# Shaping a nanobody against UPF0235 protein A2Y55_01805

An aspartate in a loop places a negative charge beside a largely hydrophobic patch on UPF0235 protein A2Y55_01805, from Actinomycetota. A nanobody is designed against this site. All structures and binding effects here are computed estimates, and none has been checked by experiment.

Target sequence: MKRPRTSLRLRVVPGAKRSGIVGRYGDAWKIRVVAAPEAGRANEAVLDVLAQTLDLPRRSLELTAGKASRDKVVALEGMTGEVADTMLAAAAESDR

Starting nanobody: QVQLVESGGGLVQAGGSLRLSCAASGRDLRIRMMGWFRQAQGKEREFVATIRVKSGKAYYTNSVKGRFTISRDDATNTVYLQMNSLKPEDTAIYYCAAIVVDPDPPGSGPPTVYYWGQGTQVTVSS

Folding the sequences together gives this model.
Amino acid sequence: MKRPRTSLRLRVVPGAKRSGIVGRYGDAWKIRVVAAPEAGRANEAVLDVLAQTLDLPRRSLELTAGKASRDKVVALEGMTGEVADTMLAAAAESDR
Amino acid sequence: QVQLVESGGGLVQAGGSLRLSCAASGRDLRIRMMGWFRQAQGKEREFVATIRVKSGKAYYTNSVKGRFTISRDDATNTVYLQMNSLKPEDTAIYYCAAIVVDPDPPGSGPPTVYYWGQGTQVTVSS
Repeated sequence: MKRPRTSLRLRVVPGAKRSGIVGRYGDAWKIRVVAAPEAGRANEAVLDVLAQTLDLPRRSLELTAGKASRDKVVALEGMTGEVADTMLAAAAESDR
Repeated sequence: QVQLVESGGGLVQAGGSLRLSCAASGRDLRIRMMGWFRQAQGKEREFVATIRVKSGKAYYTNSVKGRFTISRDDATNTVYLQMNSLKPEDTAIYYCAAIVVDPDPPGSGPPTVYYWGQGTQVTVSS
């Protein structure tokens, strides 16, 4: 397990006042972003929020599904799903 | 490359305590996080605890919260896992892990690498 990969399911809320991790949303993480919903801007903002929250280089993240949908899937390279979920839960708690 | 050396495993009765240590060494250490995973016989390796090197913020899997404490000595690049109130279900090989990030890797190579220690056996008898 030298290079763990995991997939995160997301529900994205664009056009928010502040970006951040909102919390669990079914099997997904609800994420709000400042960027407007159109022209793919939300996609880049989501990846930036995740990279910052998980302390990963942007290159470790790839949007693998949902480019035109609020329901997205992002692949993470270099972090297990358990670690990512734990860090995202902590970020959601702090954002309140 | 990063080398990780674990110590502190052993046999202990339920309710007892152990302290695991993991020293990281190597050239050009870019360690972002250090932590512990464990693998019980016949099971997949699972996350136990991790600590961010820069901030010292710690994260725990639910089954160990309140019983295990991770800490780090920055001067020696050593991470510790204090395990209290041990249960037979904590029996496993405990692995130290370090997440190393190269922010500018040559080419398109992956920017994140996990390094693993050799593992130390923890056995909790009832």

Residues are numbered sequentially along each chain, not by an antibody scheme. At the start, the binder's Arg32 forms a salt bridge with that aspartate, Asp55. Binder Phe47 and Tyr59 rest on the target helix that includes Glu82 through Ala90, while the long CDR3 loop reaches target Arg3, Pro57, Arg59 and Met79. This design is the first running best. Each variant is built from the running best and replaces it only if predicted affinity increases.

## 1. Y59V/G109E/P110W

Q: What does Y59V/G109E/P110W do across CDR2 and CDR3?

A: Predicted affinity decreases sharply. Binder Tyr59 originally lies against target Thr86, Met87 and Ala90, binder Pro110 meets target Arg3, and binder Gly109 has no stable partner. The variant cannot be placed reliably, so its contacts are unknown and no single substitution can be blamed.

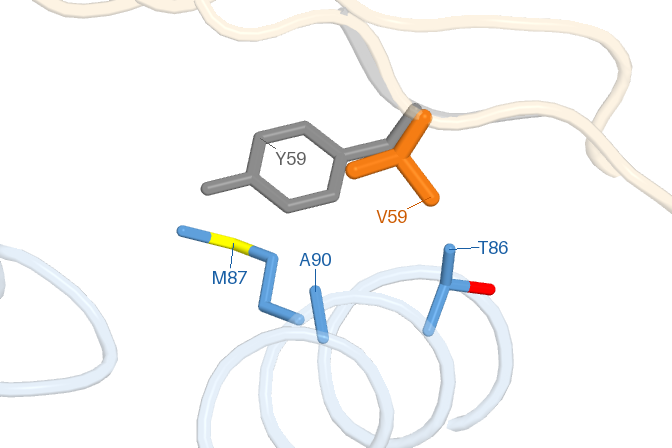
Y59V overlaid on the earlier pose near target Thr86, Met87 and Ala90, with the old side chain gray, the new one orange and target residues blue. Dashes in these pictures mark polar contacts in a single prediction; the text follows the consensus of the predictions, so the two can differ.

## 2. P110I

Q: How does P110I fare alone in CDR3?

A: It is expected to hurt greatly. The proline contacts target Arg3, whereas isoleucine leaves the binding mode uncertain. A bulky hydrophobic side chain may suit this part of the loop poorly.

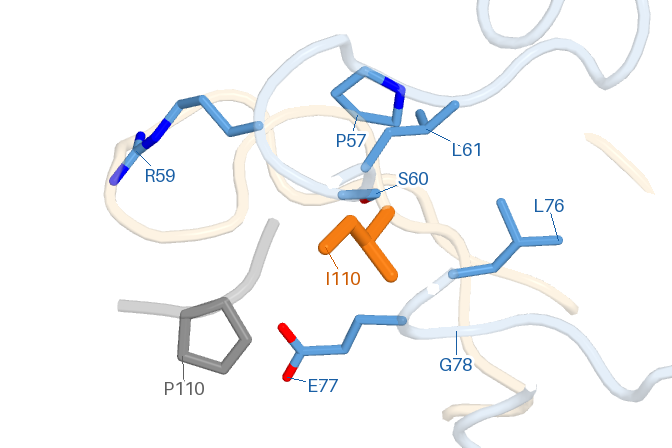
P110I overlaid on the earlier pose near target Pro57, Arg59 and Ser60.

## 3. R52L/P111V/V113E

Q: What follows from R52L/P111V/V113E in CDR2 and CDR3?

A: Predicted affinity increases, and all three substitutions enter the running best. Binder position 52 trades a hydrogen bond to the target's Thr53 backbone for packing against its Asp55 and Met87. Position 111 shifts from target Arg59 and Ser60 to Arg3. Binder Glu113 forms a salt bridge with that same Arg3, which valine only grazed. Both charge pairing and hydrophobic packing plausibly contribute.

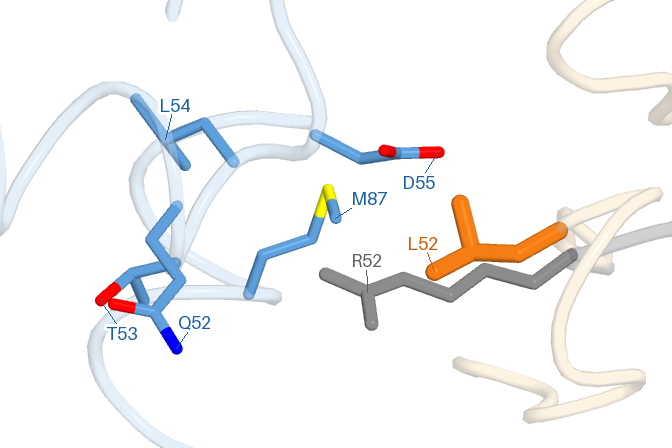
R52L beside target Thr53, Asp55 and Met87.

## 4. Y115N

Q: What is the effect of Y115N at the end of CDR3?

A: It is expected to help and is carried forward. Tyrosine only brushes target Lys2, and asparagine has no lasting contact. Binder Phe37 regains packing with target Thr80, lost in the previous variant, so the benefit may be indirect.

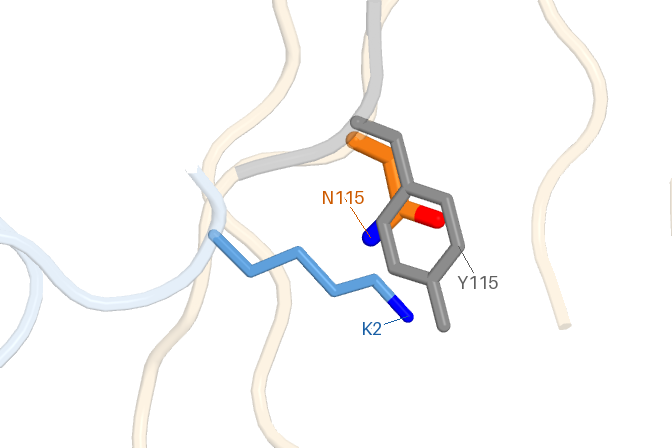
Y115N near target Lys2.

## 5. Y114L

Q: What happens when Y114L swaps an aromatic ring in CDR3 for an aliphatic side chain?

A: Predicted affinity decreases steeply. Binder Tyr114 nestles against target Pro4, Met79 and Thr80 and shares a backbone hydrogen bond with target Lys2. Leucine yields no dependable model of the complex, suggesting that hydrophobicity alone is insufficient here.

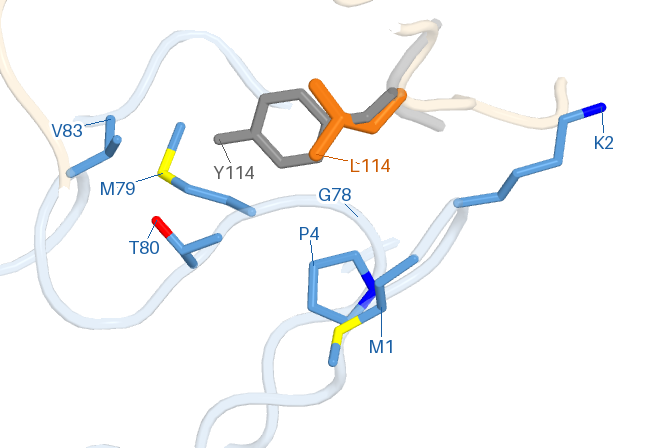
Y114L overlaid on the earlier pose near target Lys2, Pro4, Met79 and Thr80.

## 6. Y114V

Q: How does Y114V compare with the running best?

A: It is expected to hurt badly. With valine replacing the ring that covers target Pro4, Met79 and Thr80, the binder has no convincing placement. Valine is probably too short to span that surface.

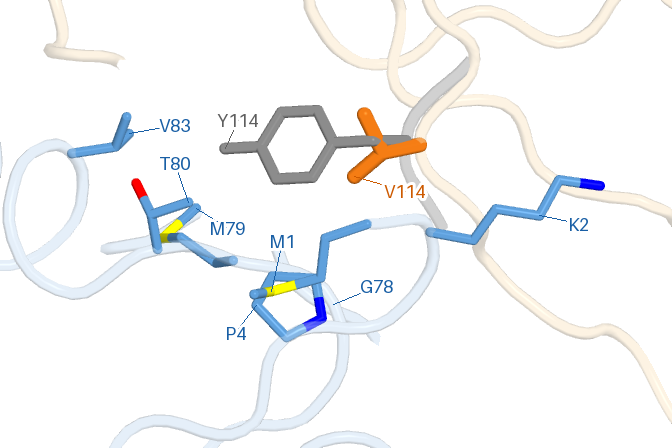
Y114V overlaid on the earlier pose near target Pro4, Met79 and Thr80.

## 7. R32V

Q: What does R32V do in CDR1?

A: Predicted affinity decreases. Binder Arg32 makes a salt bridge with target Asp55, hydrogen bonds to its backbone, and rests against both it and target Pro57. Valine scarcely reaches the aspartate and has no charge to pair with it, which likely explains the loss.

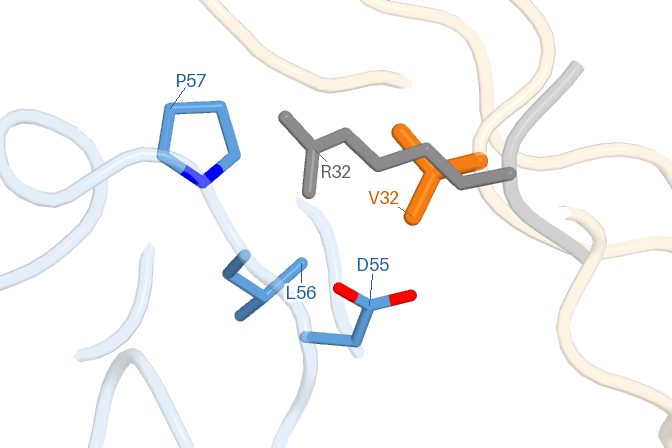
R32V beside target Asp55, Leu56 and Pro57.

## 8. K54R/P110E

Q: How does K54R/P110E, in CDR2 and CDR3, turn out?

A: The pair is expected to help and joins the running best. Binder Arg54 keeps lysine's salt bridge with target Asp55. Binder Glu110 settles against target Pro57, which the proline only skimmed, and binder Pro106 gains a backbone hydrogen bond to target Arg59. A negative charge near that arginine may be favorable, but neither substitution is tested alone.

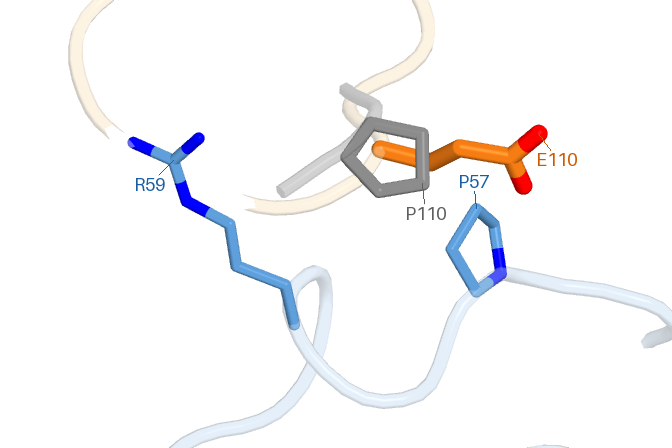
P110E near target Pro57 and Arg59.

## 9. R54A/D102F/V111I

Q: What results from R54A/D102F/V111I?

A: Predicted affinity decreases. Two salt bridges disappear: binder Arg54 with target Asp55, and binder Asp102, in CDR3, with target Arg3. Isoleucine at 111 also meets target Arg59 more loosely than valine does. A new salt bridge from binder Asp104 to target Arg59 apparently does not compensate.

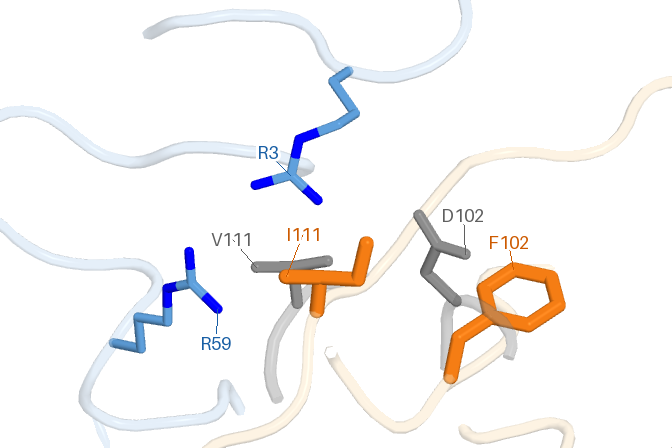
V111I and D102F with target Arg3 and Arg59.

## 10. G109D/E110V

Q: What if G109D/E110V moves a negative charge one place along CDR3?

A: This is expected to hurt severely. Binder Gly109 hydrogen bonds through its backbone to target Arg59, whereas aspartate lies against target Pro57. Valine at 110 loses glutamate's contact with that proline, and binder Phe37, Asp102 and Pro106 also lose contacts. The loop may need glycine's flexibility, glutamate's placement, or both.

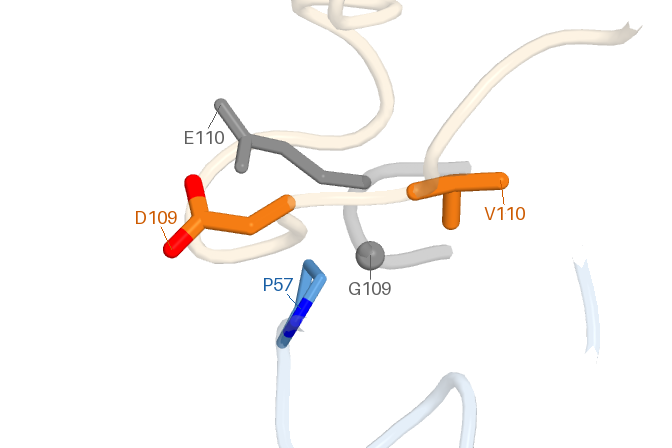
G109D/E110V near target Pro57, with the old binder overlaid on the new pose.

## 11. P106S

Q: What does P106S do in the middle of CDR3?

A: Predicted affinity is essentially unchanged. Backbone hydrogen bonds from binder positions 106 and 109 to target Arg59 vanish, as does the salt bridge from binder Asp102 to target Arg3. Meanwhile, binder Val101, Val111 and Thr112 pick up target Pro57, Arg3 and Ser60, respectively. The loop seems to find a comparable arrangement, and the running best keeps proline.

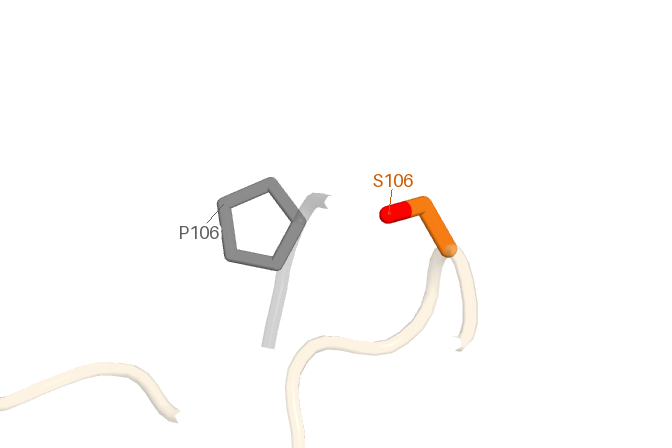
P106S, with the old binder overlaid on the new pose and no target residue close enough to draw.

## 12. P105Y/G109D/Y114Q

Q: How does the CDR3 combination P105Y/G109D/Y114Q fare?

A: Predicted affinity decreases greatly. In the running best, binder Pro105 grazes target Arg59, binder Gly109 hydrogen bonds to it, and binder Tyr114 covers target Pro4 and Gly78 through Thr80. The variant has no trustworthy bound structure. This fits the other replacements of Tyr114, although any of the three substitutions could contribute.

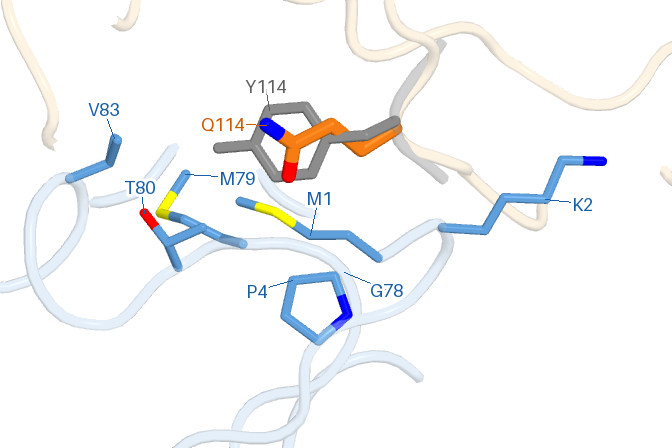
Y114Q overlaid on the earlier pose near target Pro4, Gly78, Met79 and Thr80.

## 13. P106L

Q: What happens when P106L puts a larger hydrophobic residue in CDR3?

A: It is expected neither to help nor to hurt, and is not kept. Leucine finds no steady partner, and binder positions 106, 108 and 109 lose their backbone hydrogen bonds to target Arg59. New contacts from binder Val101 to target Pro57, and from binder Thr112 to target Ser60 and Gly78, may offset this.

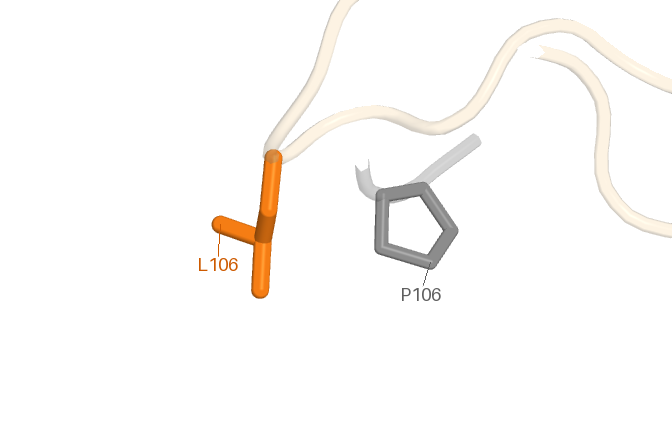
P106L, with the old binder overlaid on the new pose and no target residue within drawing range.

## 14. R54Y/P106I/T112S

Q: What is the outcome of R54Y/P106I/T112S?

A: Predicted affinity decreases sharply. Binder position 54 loses its salt bridge with target Asp55, and position 106 its hydrogen bond to target Arg59. Position 112 moves from target Pro57 to Ser60 and Gly78. Similar CDR3 contacts accompany P106L at no predicted cost, which casts suspicion on R54Y without isolating it.

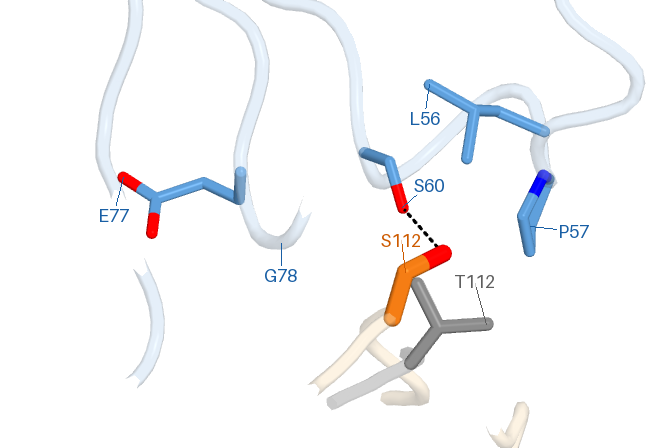
T112S among target Pro57, Ser60 and Gly78.

## 15. M33V/L52M

Q: What does M33V/L52M do in CDR1 and CDR2?

A: It is expected to hurt a great deal. Binder Met33 normally touches target Met79, and binder Leu52 sits against target Asp55 and Met87. Both replacements remain hydrophobic, yet no reliable complex emerges. Side-chain length and shape probably matter at one or both positions.

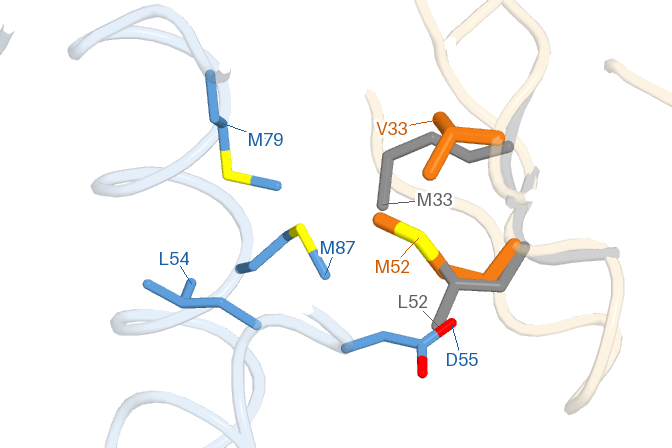
M33V/L52M overlaid on the earlier pose near target Asp55, Met79 and Met87.

## 16. L52R/G109S/E113L

Q: How does L52R/G109S/E113L affect the design?

A: Predicted affinity decreases steeply. Binder position 52 gives up packing with target Asp55 and Met87 for its original hydrogen bond to the target's Thr53 backbone. Serine at 109 merely brushes target Arg59, and leucine at 113 loses glutamate's salt bridges with target Lys2 and Arg3. Binder Met33, Arg54 and Asp102 lose contacts too. The result mirrors variant 3, but positions 52 and 113 again change together.

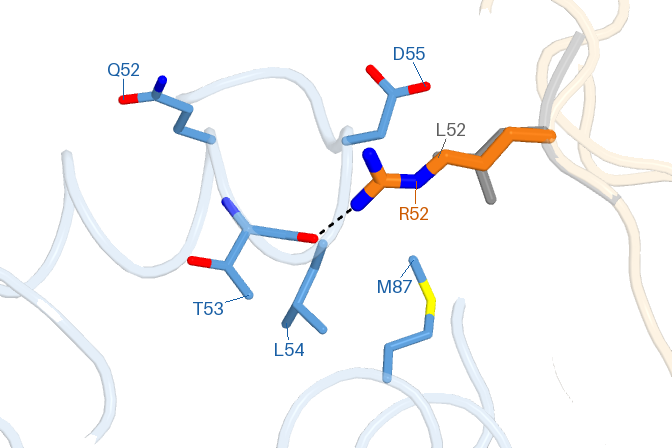
L52R beside target Thr53, Asp55 and Met87.

## 17. R32N

Q: What happens when R32N places a neutral polar residue in CDR1?

A: It is expected to hurt greatly. Asparagine keeps the hydrogen bond to the target's Asp55 backbone, but loses the salt bridge and the contact with target Pro57. Two CDR3 hydrogen bonds to target Arg59 also disappear. Taken with R32V, this suggests that arginine's charge and reach matter.

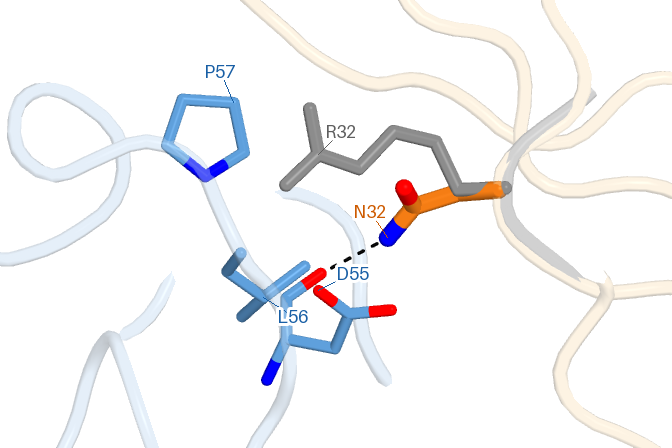
R32N beside target Asp55, Leu56 and Pro57.

## 18. S108Y/E110N

Q: What follows from S108Y/E110N in CDR3?

A: Predicted affinity decreases by a wide margin. Tyrosine lacks serine's backbone hydrogen bond to target Arg59, and binder position 110 shifts from target Pro57 to Arg59. Binder Asp102, Pro106 and Gly109 also lose their polar contacts. P106L tolerates similar losses, so contacts alone do not explain the drop; added bulk or lost charge may.

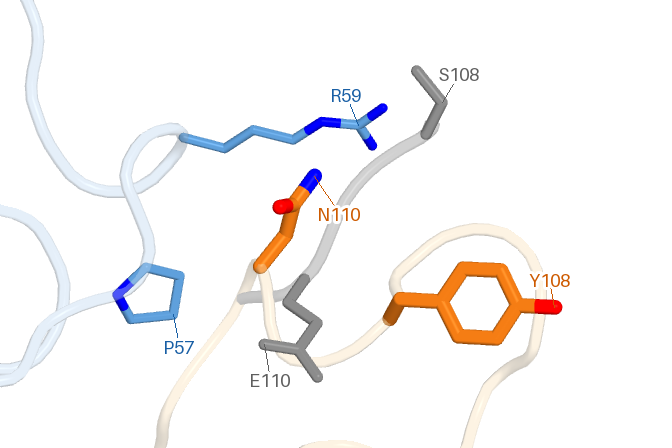
S108Y/E110N near target Pro57 and Arg59.

## The resulting design

The overall best is variant 8, which carries R52L/K54R/P110E/P111V/V113E/Y115N. Its predicted affinity is far above that of the start, and its interface is modelled with confidence.

Final sequence: QVQLVESGGGLVQAGGSLRLSCAASGRDLRIRMMGWFRQAQGKEREFVATILVRSGKAYYTNSVKGRFTISRDDATNTVYLQMNSLKPEDTAIYYCAAIVVDPDPPGSGEVTEYNWGQGTQVTVSS

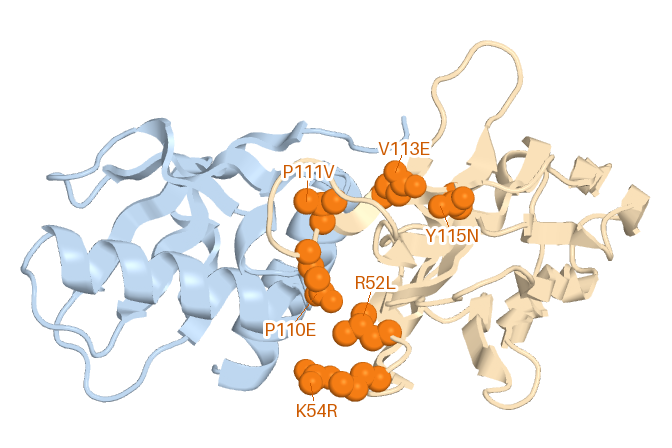
The whole final complex, with the target pale blue, the binder pale orange and side chains that differ from the start as orange spheres.

## What this target wants from a binder

The clearest evidence comes from single substitutions. The predictions favor tyrosine at binder position 114, covering target Pro4 and Gly78 through Thr80, and arginine at binder position 32, paired with target Asp55. They also prefer asparagine to tyrosine at binder position 115.

Combined substitutions suggest, less directly, a preference for complementary charges: a positive residue at binder position 54 for target Asp55, and glutamate at 113 for target Lys2 and Arg3. They also support hydrophobic packing by binder Met33 and Leu52 against the target's Met79 and Met87. The binder's aromatic Phe47 and Tyr59 cover the target helix and its Phe37 meets target Thr80, though neither phenylalanine is varied.

Near target Pro57 and Arg59, the predictions favor a CDR3 with small residues at 108 and 109 and glutamate at 110, while position 106 tolerates serine or leucine. They argue against replacing the ring at binder position 114, removing positive charge around target Asp55, or putting a bulky hydrophobic side chain at binder position 110.